Designing a minibinder for the flagellar protein FliT

Target, FliT from Bacillota: MVEAFKDLLALTAQARDSAREGNFQDLRVLIDKRGAVLERIGSRDKAAFTDTQKILAREVALCISELDAEIAELIKEEMDRDNREMLEIANKLRVLMAYSRGLRGNRRFDSAL

Starting binder: MNLDFLLDFFESLRKFLKRLAKSNGGITDEAILLAFLIGRVNMLLNKEFAEFIDDIVEQGVKILKAFGVDDVDEEKVKKKKKKKKK

Predicted structure:
Amino acid sequence: MVEAFKDLLALTAQARDSAREGNFQDLRVLIDKRGAVLERIGSRDKAAFTDTQKILAREVALCISELDAEIAELIKEEMDRDNREMLEIANKLRVLMAYSRGLRGNRRFDSAL
Amino acid sequence: MNLDFLLDFFESLRKFLKRLAKSNGGITDEAILLAFLIGRVNMLLNKEFAEFIDDIVEQGVKILKAFGVDDVDEEKVKKKKKKKKK
Repeated sequence: MVEAFKDLLALTAQARDSAREGNFQDLRVLIDKRGAVLERIGSRDKAAFTDTQKILAREVALCISELDAEIAELIKEEMDRDNREMLEIANKLRVLMAYSRGLRGNRRFDSAL
Repeated sequence: MNLDFLLDFFESLRKFLKRLAKSNGGITDEAILLAFLIGRVNMLLNKEFAEFIDDIVEQGVKILKAFGVDDVDEEKVKKKKKKKKK
């Protein structure tokens, strides 16, 4: 059981590092591995936790919560960055389409629609 | 939808659009269609990222429950054990 706590924390720290590097593919893999560890813990009898183990588990859970908050923020930052890039592309297209249509009837553009 | 696929596809489309913009000045039917496609892929990618955040949060709740709130399952096991001791 203590090893599972260490595994959860280690996977979460590695996930945070992957997110900081912008490697969201590795991030997904690491979160899936964390899910597998959780499945193993969820299938075991938890009545045997000592008071010391409960304190350790709580500290681990708090650390993981902080790391998860950072991971979520990094994902949201990537989404925001991509959305801003899409807005820039959309604006450039609006200008280009207006110029192409310019009431002059561009032959190539008309045939594509 | 697979996040890995969408990430790779989105990146490939962005690189292709940048090459088109460099070589042609940006007014082609292909560039317009590509930019529309990139927008559609971006919408799908946003959905997958939001679901991914939900998965992370859901696992976080499971972690907190595993370390804080388990008394109900213990009671059911104790009832079964008591019957066997007699």

All structures and outcomes here are computed predictions, not laboratory measurements.

1. What happens to the starting binder, our first parent, with histidine in place of Arg14 and glutamine in place of Ile56? Arg14 forms a salt bridge with the target's Glu85, while Ile56 lies against its Ile31 and Asp68. The variant is predicted to be strongly deleterious. No reliable pose emerges, so the lost charge and the lost hydrophobic side chain are both only suspects.

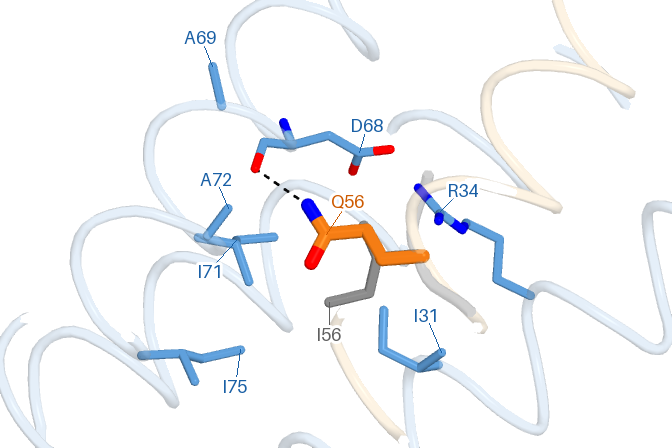
Glutamine in place of Ile56 near the target's Ile31, Arg34 and Asp68, with the old side chain gray, the new one orange and target residues blue. Dashes in these pictures mark polar contacts in a single prediction; the description keeps to bonds found in a majority of the models.

2. What about leucine in place of Ile53 and aspartate in place of Ile63? On FliT, Ile53 touches Ile75 and Lys76, and Ile63 nestles among Arg34, Leu38, Ala61 and Ile64. Predicted binding is far weaker. Leucine retains its partners, but aspartate holds only Leu38, probably because a charge suits this largely hydrophobic patch poorly.

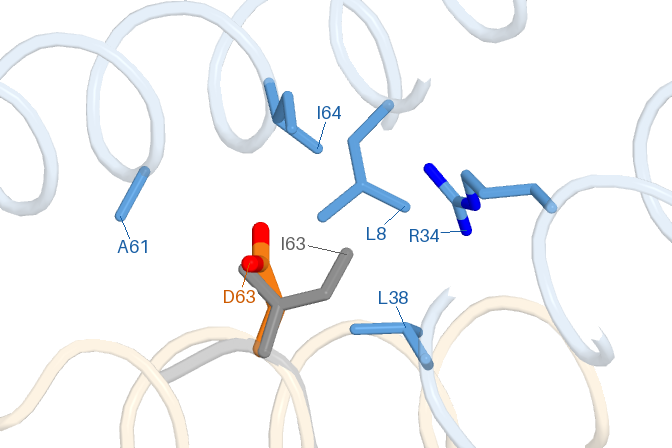
Aspartate in place of Ile63, with the target's Arg34, Leu38, Ala61 and Ile64.

3. How does asparagine in place of Asp8 fare, alongside glutamate in place of Gln59? Asp8 hydrogen-bonds to the target's Gln25, and Gln59 to its Arg34 and Ile31 backbone. The pair is predicted to be neutral and is not kept. Asparagine preserves its bond, while glutamate's salt bridge with Arg34 may offset the hydrogen bonds it loses.

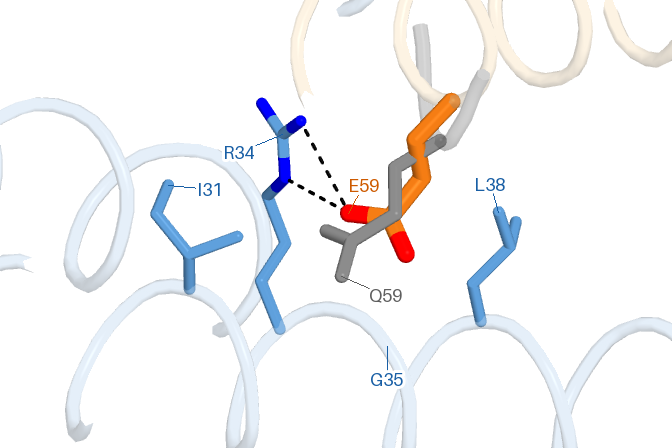
Glutamate in place of Gln59, with the target's Ile31, Arg34 and Leu38.

4. Suppose we put glutamine in place of Asn42 and phenylalanine in place of Asn46? Both asparagines hydrogen-bond to the target's Asn83, and they touch its Met86 and Met79, respectively. The calculation strongly disfavors this. Glutamine keeps its contacts, but phenylalanine retains only Met79, so the missing bond or the ring's bulk is the likelier cause.

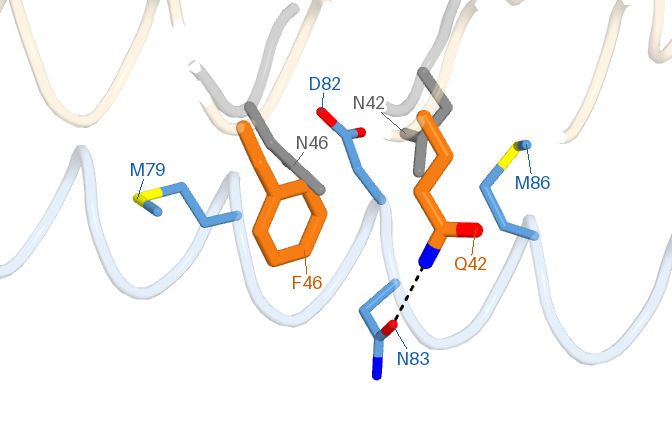
Glutamine in place of Asn42 and phenylalanine in place of Asn46, with the target's Met79, Asn83 and Met86.

5. What follows from lysine in place of Gln59 and leucine in place of Lys62? Gln59 bonds to the target's Ile31 and Arg34, whereas Lys62 has no lasting partner. Predicted binding is weaker. Both new side chains touch FliT's Leu38, but the hydrogen bonds vanish. Unlike glutamate, lysine may be repelled by Arg34.

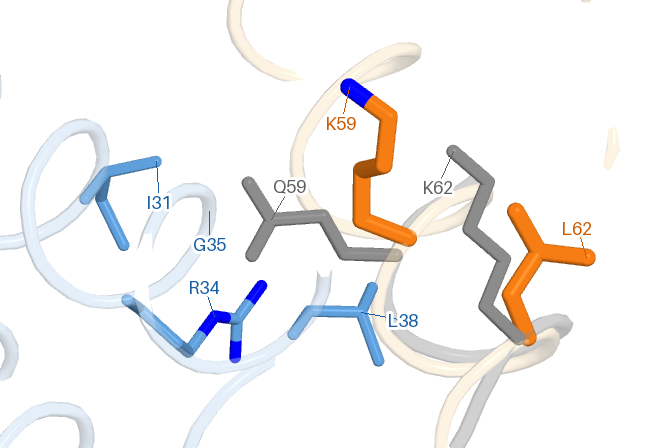
Lysine in place of Gln59 and leucine in place of Lys62, with the target's Arg34 and Leu38.

6. What of glutamine in place of Leu3 and serine in place of Ala35? Leu3 rests on the target's Arg28, and Ala35 on its Leu93. The variant is predicted to be very harmful. The binder shifts, both new residues merely graze FliT, and the binder's first helix loses several contacts at the target's Phe24 and Gln25. Either polar substitution could have loosened a nonpolar anchor.

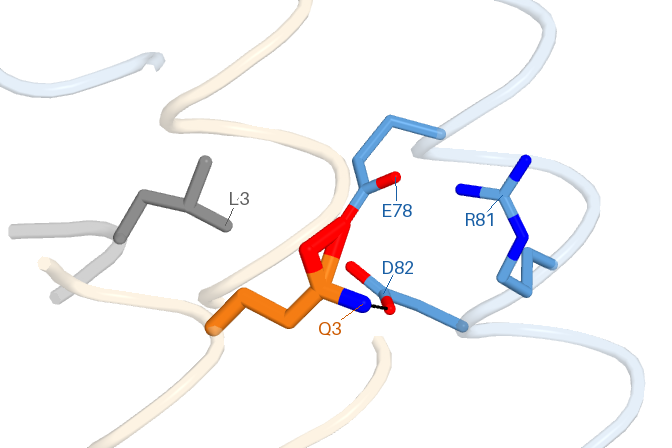
Glutamine in place of Leu3 near the target's Glu78, Arg81 and Asp82, with the old binder laid onto the new pose.

7. What do lysine in place of Asp4 and serine in place of Asp29 do? Asp4 touches the target's Gln25, and Asp29 only brushes its Phe109. They are predicted to be harmless, and the parent stays. Lysine still meets Gln25 and serine has no steady partner, suggesting that neither acidic group matters much.

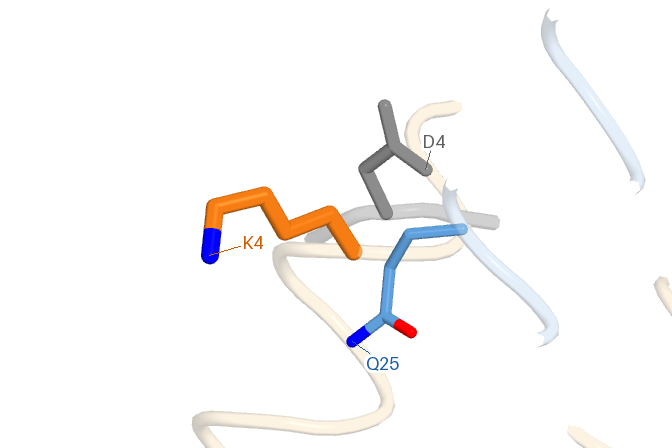
Lysine in place of Asp4, with the target's Gln25.

8. How about proline in place of both Ile27 and Ile53? Ile27, in a loop, touches the target's Leu96, while Ile53, in the binder's second helix, meets its Ile75 and Lys76. The calculation disfavors this heavily and finds no dependable pose. Proline lacks the backbone hydrogen that a helix needs, making position 53 the stronger suspect.

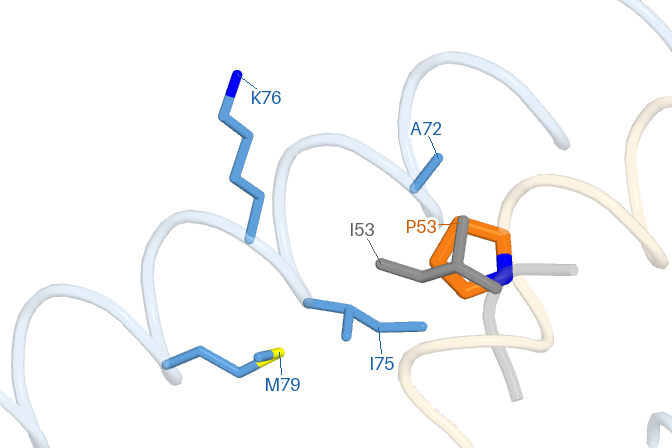
Proline in place of Ile53, with the target's Ala72, Ile75 and Lys76.

9. What comes of methionine in place of Phe49 and glutamate in place of Asp70? Phe49 sits among the target's Phe24, Ile75, Glu78 and Met79, while Asp70 makes no steady contact. The pair is predicted to be deleterious. Glutamate also finds no partner, and methionine loses Phe24, hinting that this site prefers an aromatic ring.

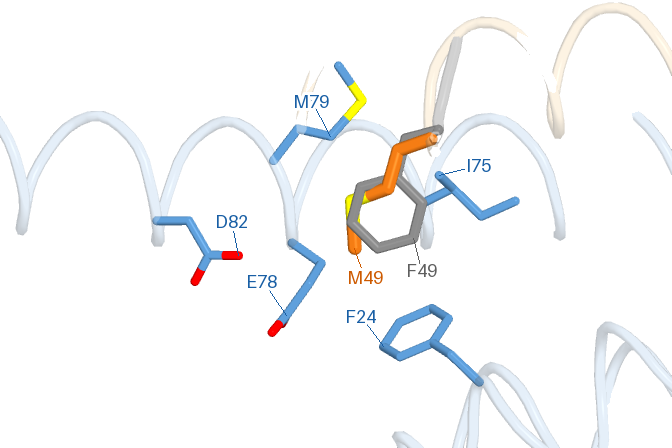
Methionine in place of Phe49, with the target's Phe24, Ile75, Glu78 and Met79.

10. And methionine in place of Phe49 with leucine in place of Ile27? Ile27 leans on the target's Leu96, and Phe49 on the cluster around its Phe24. Predicted binding is weaker here too. Leucine only skims FliT's Leu93, and methionine again misses Phe24. The repetition points toward methionine, though leucine may contribute.

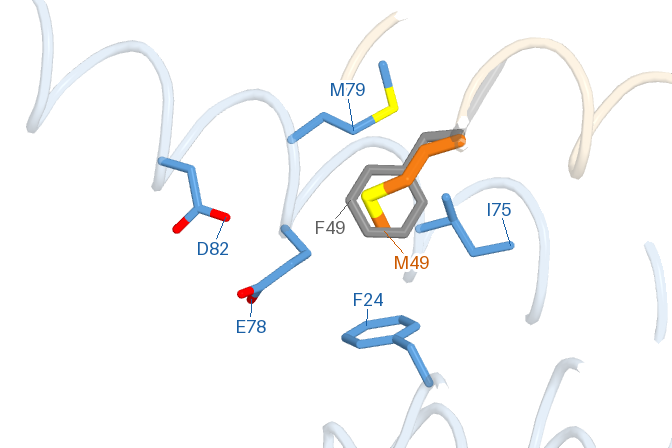
Methionine in place of Phe49, with the target's Phe24, Ile75 and Met79.

11. What happens with glutamate in place of Asp70 and tyrosine in place of Glu74? Neither original residue, both in the binder's third helix, steadily touches FliT. The variant is predicted to be neutral and is set aside. Tyrosine reaches the target's Ser65 and hydrogen-bonds to its Asp68, so added contacts need not bring a gain. Glu70 appears tolerated, further implicating methionine in variant 9.

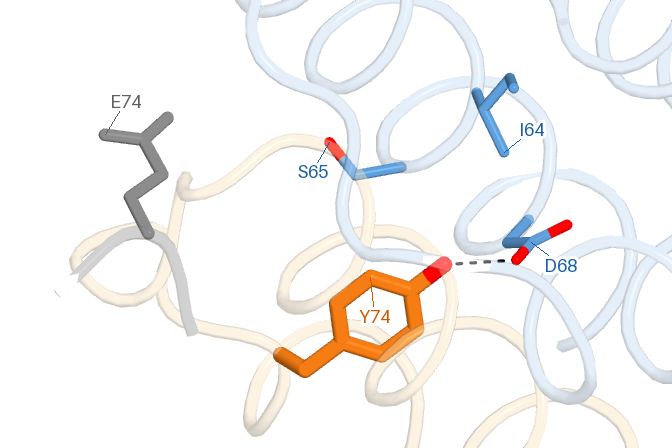
Tyrosine in place of Glu74 near the target's Ser65 and Asp68, with the old binder laid onto the new pose.

12. What about arginine in place of Leu7 and isoleucine in place of Phe52? On FliT, Leu7 touches Phe24 and Gln25, and Phe52 covers Leu27, Arg28, Ile31 and Ile75. This is predicted to be beneficial and becomes the parent. Arginine keeps Phe24, bonds to the target's Gly22 backbone and forms a salt bridge with its Glu78. Isoleucine keeps all but Ile31, and the binder's Leu3 settles onto Phe24 and Gln25. Arginine's blend of packing and charge is a plausible cause, though neither substitution is tested alone.

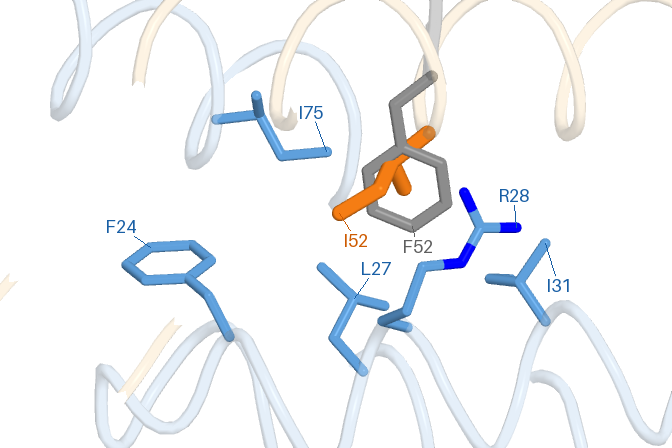
Isoleucine in place of Phe52, with the target's Leu27, Arg28, Ile31 and Ile75.

13. How do lysine in place of Leu3 and asparagine in place of Asp73 fare? Leu3 now lies against the target's Phe24 and Gln25, while Asp73 has no steady partner. Predicted binding is much weaker. Lysine pairs with FliT's Glu78 instead, and the binder's Arg7 loses Gly22 and Phe24. As in variant 6, a hydrophobic anchor at position 3 seems to be missed.

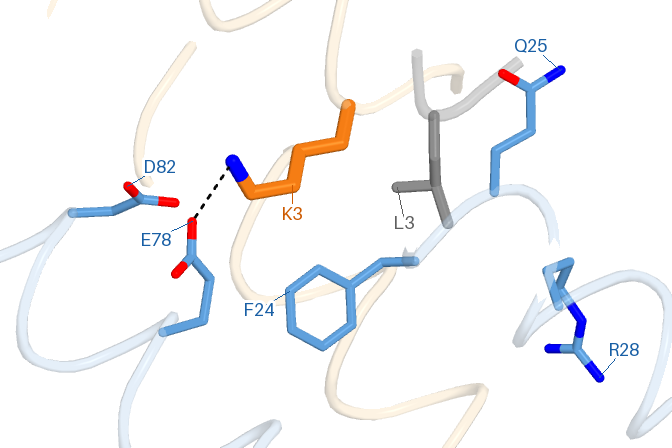
Lysine in place of Leu3, with the target's Phe24, Gln25 and Glu78.

14. Suppose we use glutamine in place of Ala35 and valine in place of Ile63? Ala35 contacts the target's Leu93, and Ile63 its Arg34, Leu38 and Ile64. The calculation disfavors the pair. Glutamine still meets Leu93, while valine touches only FliT's Leu38 and Ala61. Valine may be too short, or glutamine too polar.

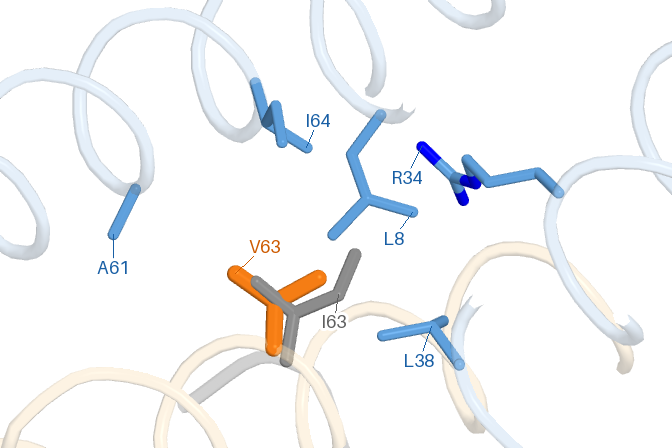
Valine in place of Ile63, with the target's Arg34, Leu38, Ala61 and Ile64.

15. What of tyrosine in place of Gly39 and valine in place of Asn42? Gly39 grazes the target's Met86, while Asn42 touches it and bonds to the target's Asn83. The change is predicted to be harmless, and the parent stands. Both new residues lie against Met86, and valine also meets FliT's Asp82, so packing may compensate for the lost hydrogen bond.

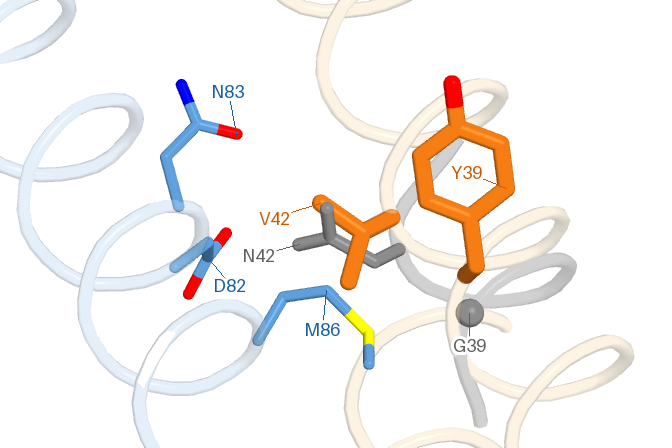
Valine in place of Asn42 and tyrosine in place of Gly39, with the target's Asp82, Asn83 and Met86.

16. What follows from isoleucine in place of Ala21 and tyrosine in place of Ile53? Ala21 has no lasting contact, and Ile53 touches the target's Ile75 and Lys76. The calculation favors this variant, which becomes the parent. On FliT, isoleucine reaches Leu96, tyrosine rests on Ala72, and Arg58 gains a contact with the binder's Val69. Wider hydrophobic coverage may explain the gain, but the credit cannot be divided.

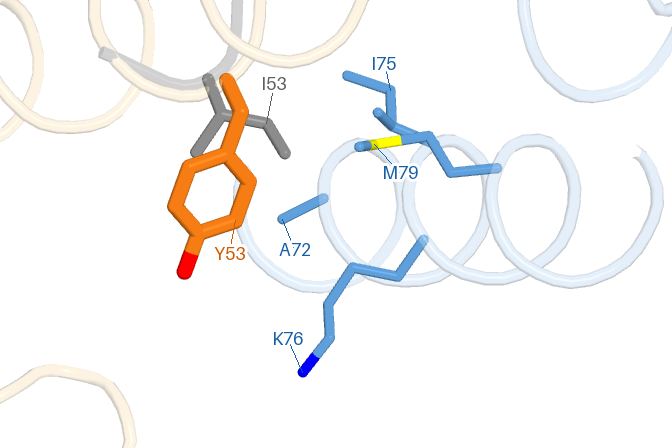
Tyrosine in place of Ile53, with the target's Ala72, Ile75 and Lys76.

17. How about proline in place of Ile27 and histidine in place of Ala35? Ile27 now spans the target's Leu93, Leu96 and Met97, and Ala35 lightly brushes its Met86, Ile89 and Leu93. The pair is predicted to be harmful. Proline gives up Leu93 while histidine presses against it, and the binder's Ile38 loses Ile89. Reduced loop packing or crowding by histidine could be responsible.

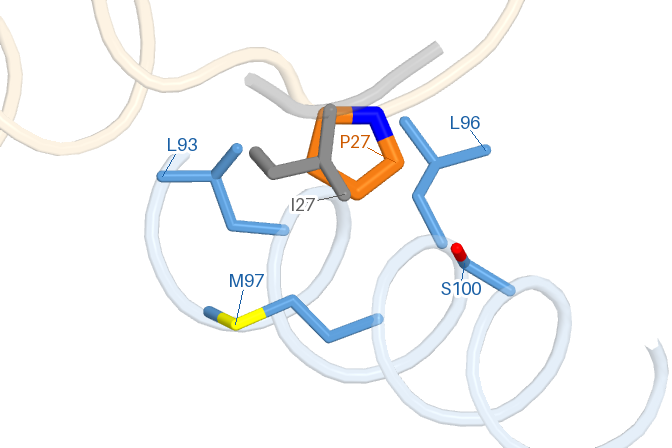
Proline in place of Ile27, with the target's Leu93, Leu96 and Met97.

18. What do isoleucine in place of Leu3 and lysine in place of Ala50 do? Leu3 holds the target's Phe24 and Gln25, and Ala50 scarcely reaches its Met79. Predicted binding is about the same, so neither is kept. Lysine finds no steady partner, while isoleucine preserves the Phe24 contact and a backbone bond to Gln25, consistent with position 3 needing a hydrophobic residue.

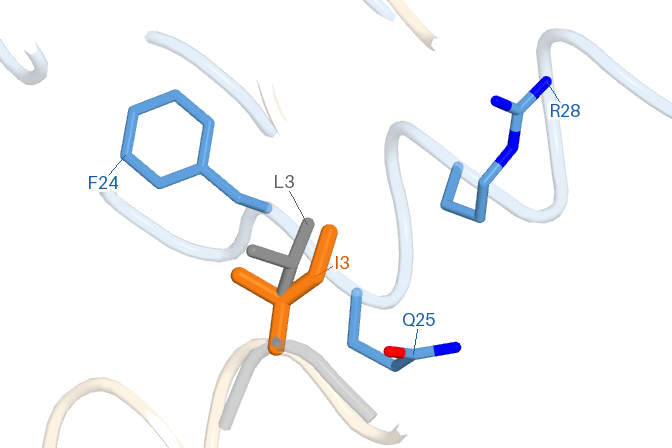
Isoleucine in place of Leu3, with the target's Phe24, Gln25 and Arg28.

19. What comes of serine in place of Asn2 and glutamate in place of Leu64? Asn2 touches the target's Gln25, and Leu64 just grazes its Ala61. The variant is predicted to be neutral, leaving the parent unchanged. Both replacements make only faint contact, so these positions are probably peripheral.

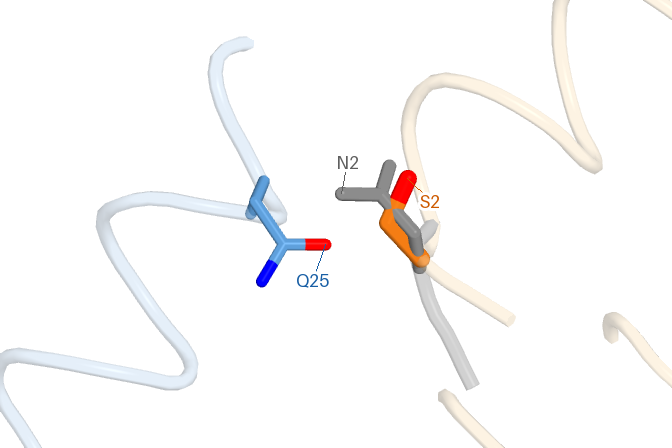
Serine in place of Asn2, with the target's Gln25.

The best design is variant 16, which carries Arg7, Ile21, Ile52 and Tyr53 and is predicted to bind far more strongly than the starting binder.

Final binder: MNLDFLRDFFESLRKFLKRLIKSNGGITDEAILLAFLIGRVNMLLNKEFAEIYDDIVEQGVKILKAFGVDDVDEEKVKKKKKKKKK

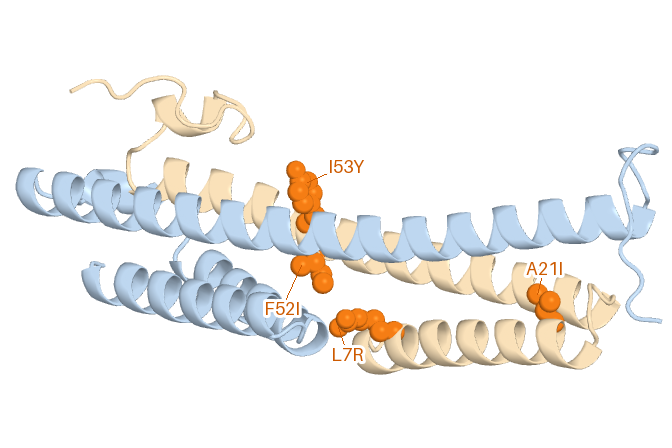
The final complex, with the target pale blue, the binder pale orange and side chains that differ from the start as orange spheres.

What does FliT want from a binder? The predictions favor hydrophobic contact along its helices, although paired substitutions make each assignment an inference. The binder does best with leucine or isoleucine at position 3 and phenylalanine at 49, both against the target's Phe24. Isoleucines suit positions 21 and 27 by the target's Leu96, 52 by its Leu27, 56 by its Ile31 and 63 by its Leu38, with tyrosine at 53 over its Ala72.

The favored polar residues meet complementary partners: Arg7 and Arg14 face the target's Glu78 and Glu85, Asn46 bonds to its Asn83, and glutamine or glutamate at 59 engages its Arg34. The predictions argue against polar residues at 3, a charged or shorter side chain at 63, methionine at 49, lysine at 59, phenylalanine at 46 and proline within the second helix. Position 35 seems safest left as alanine.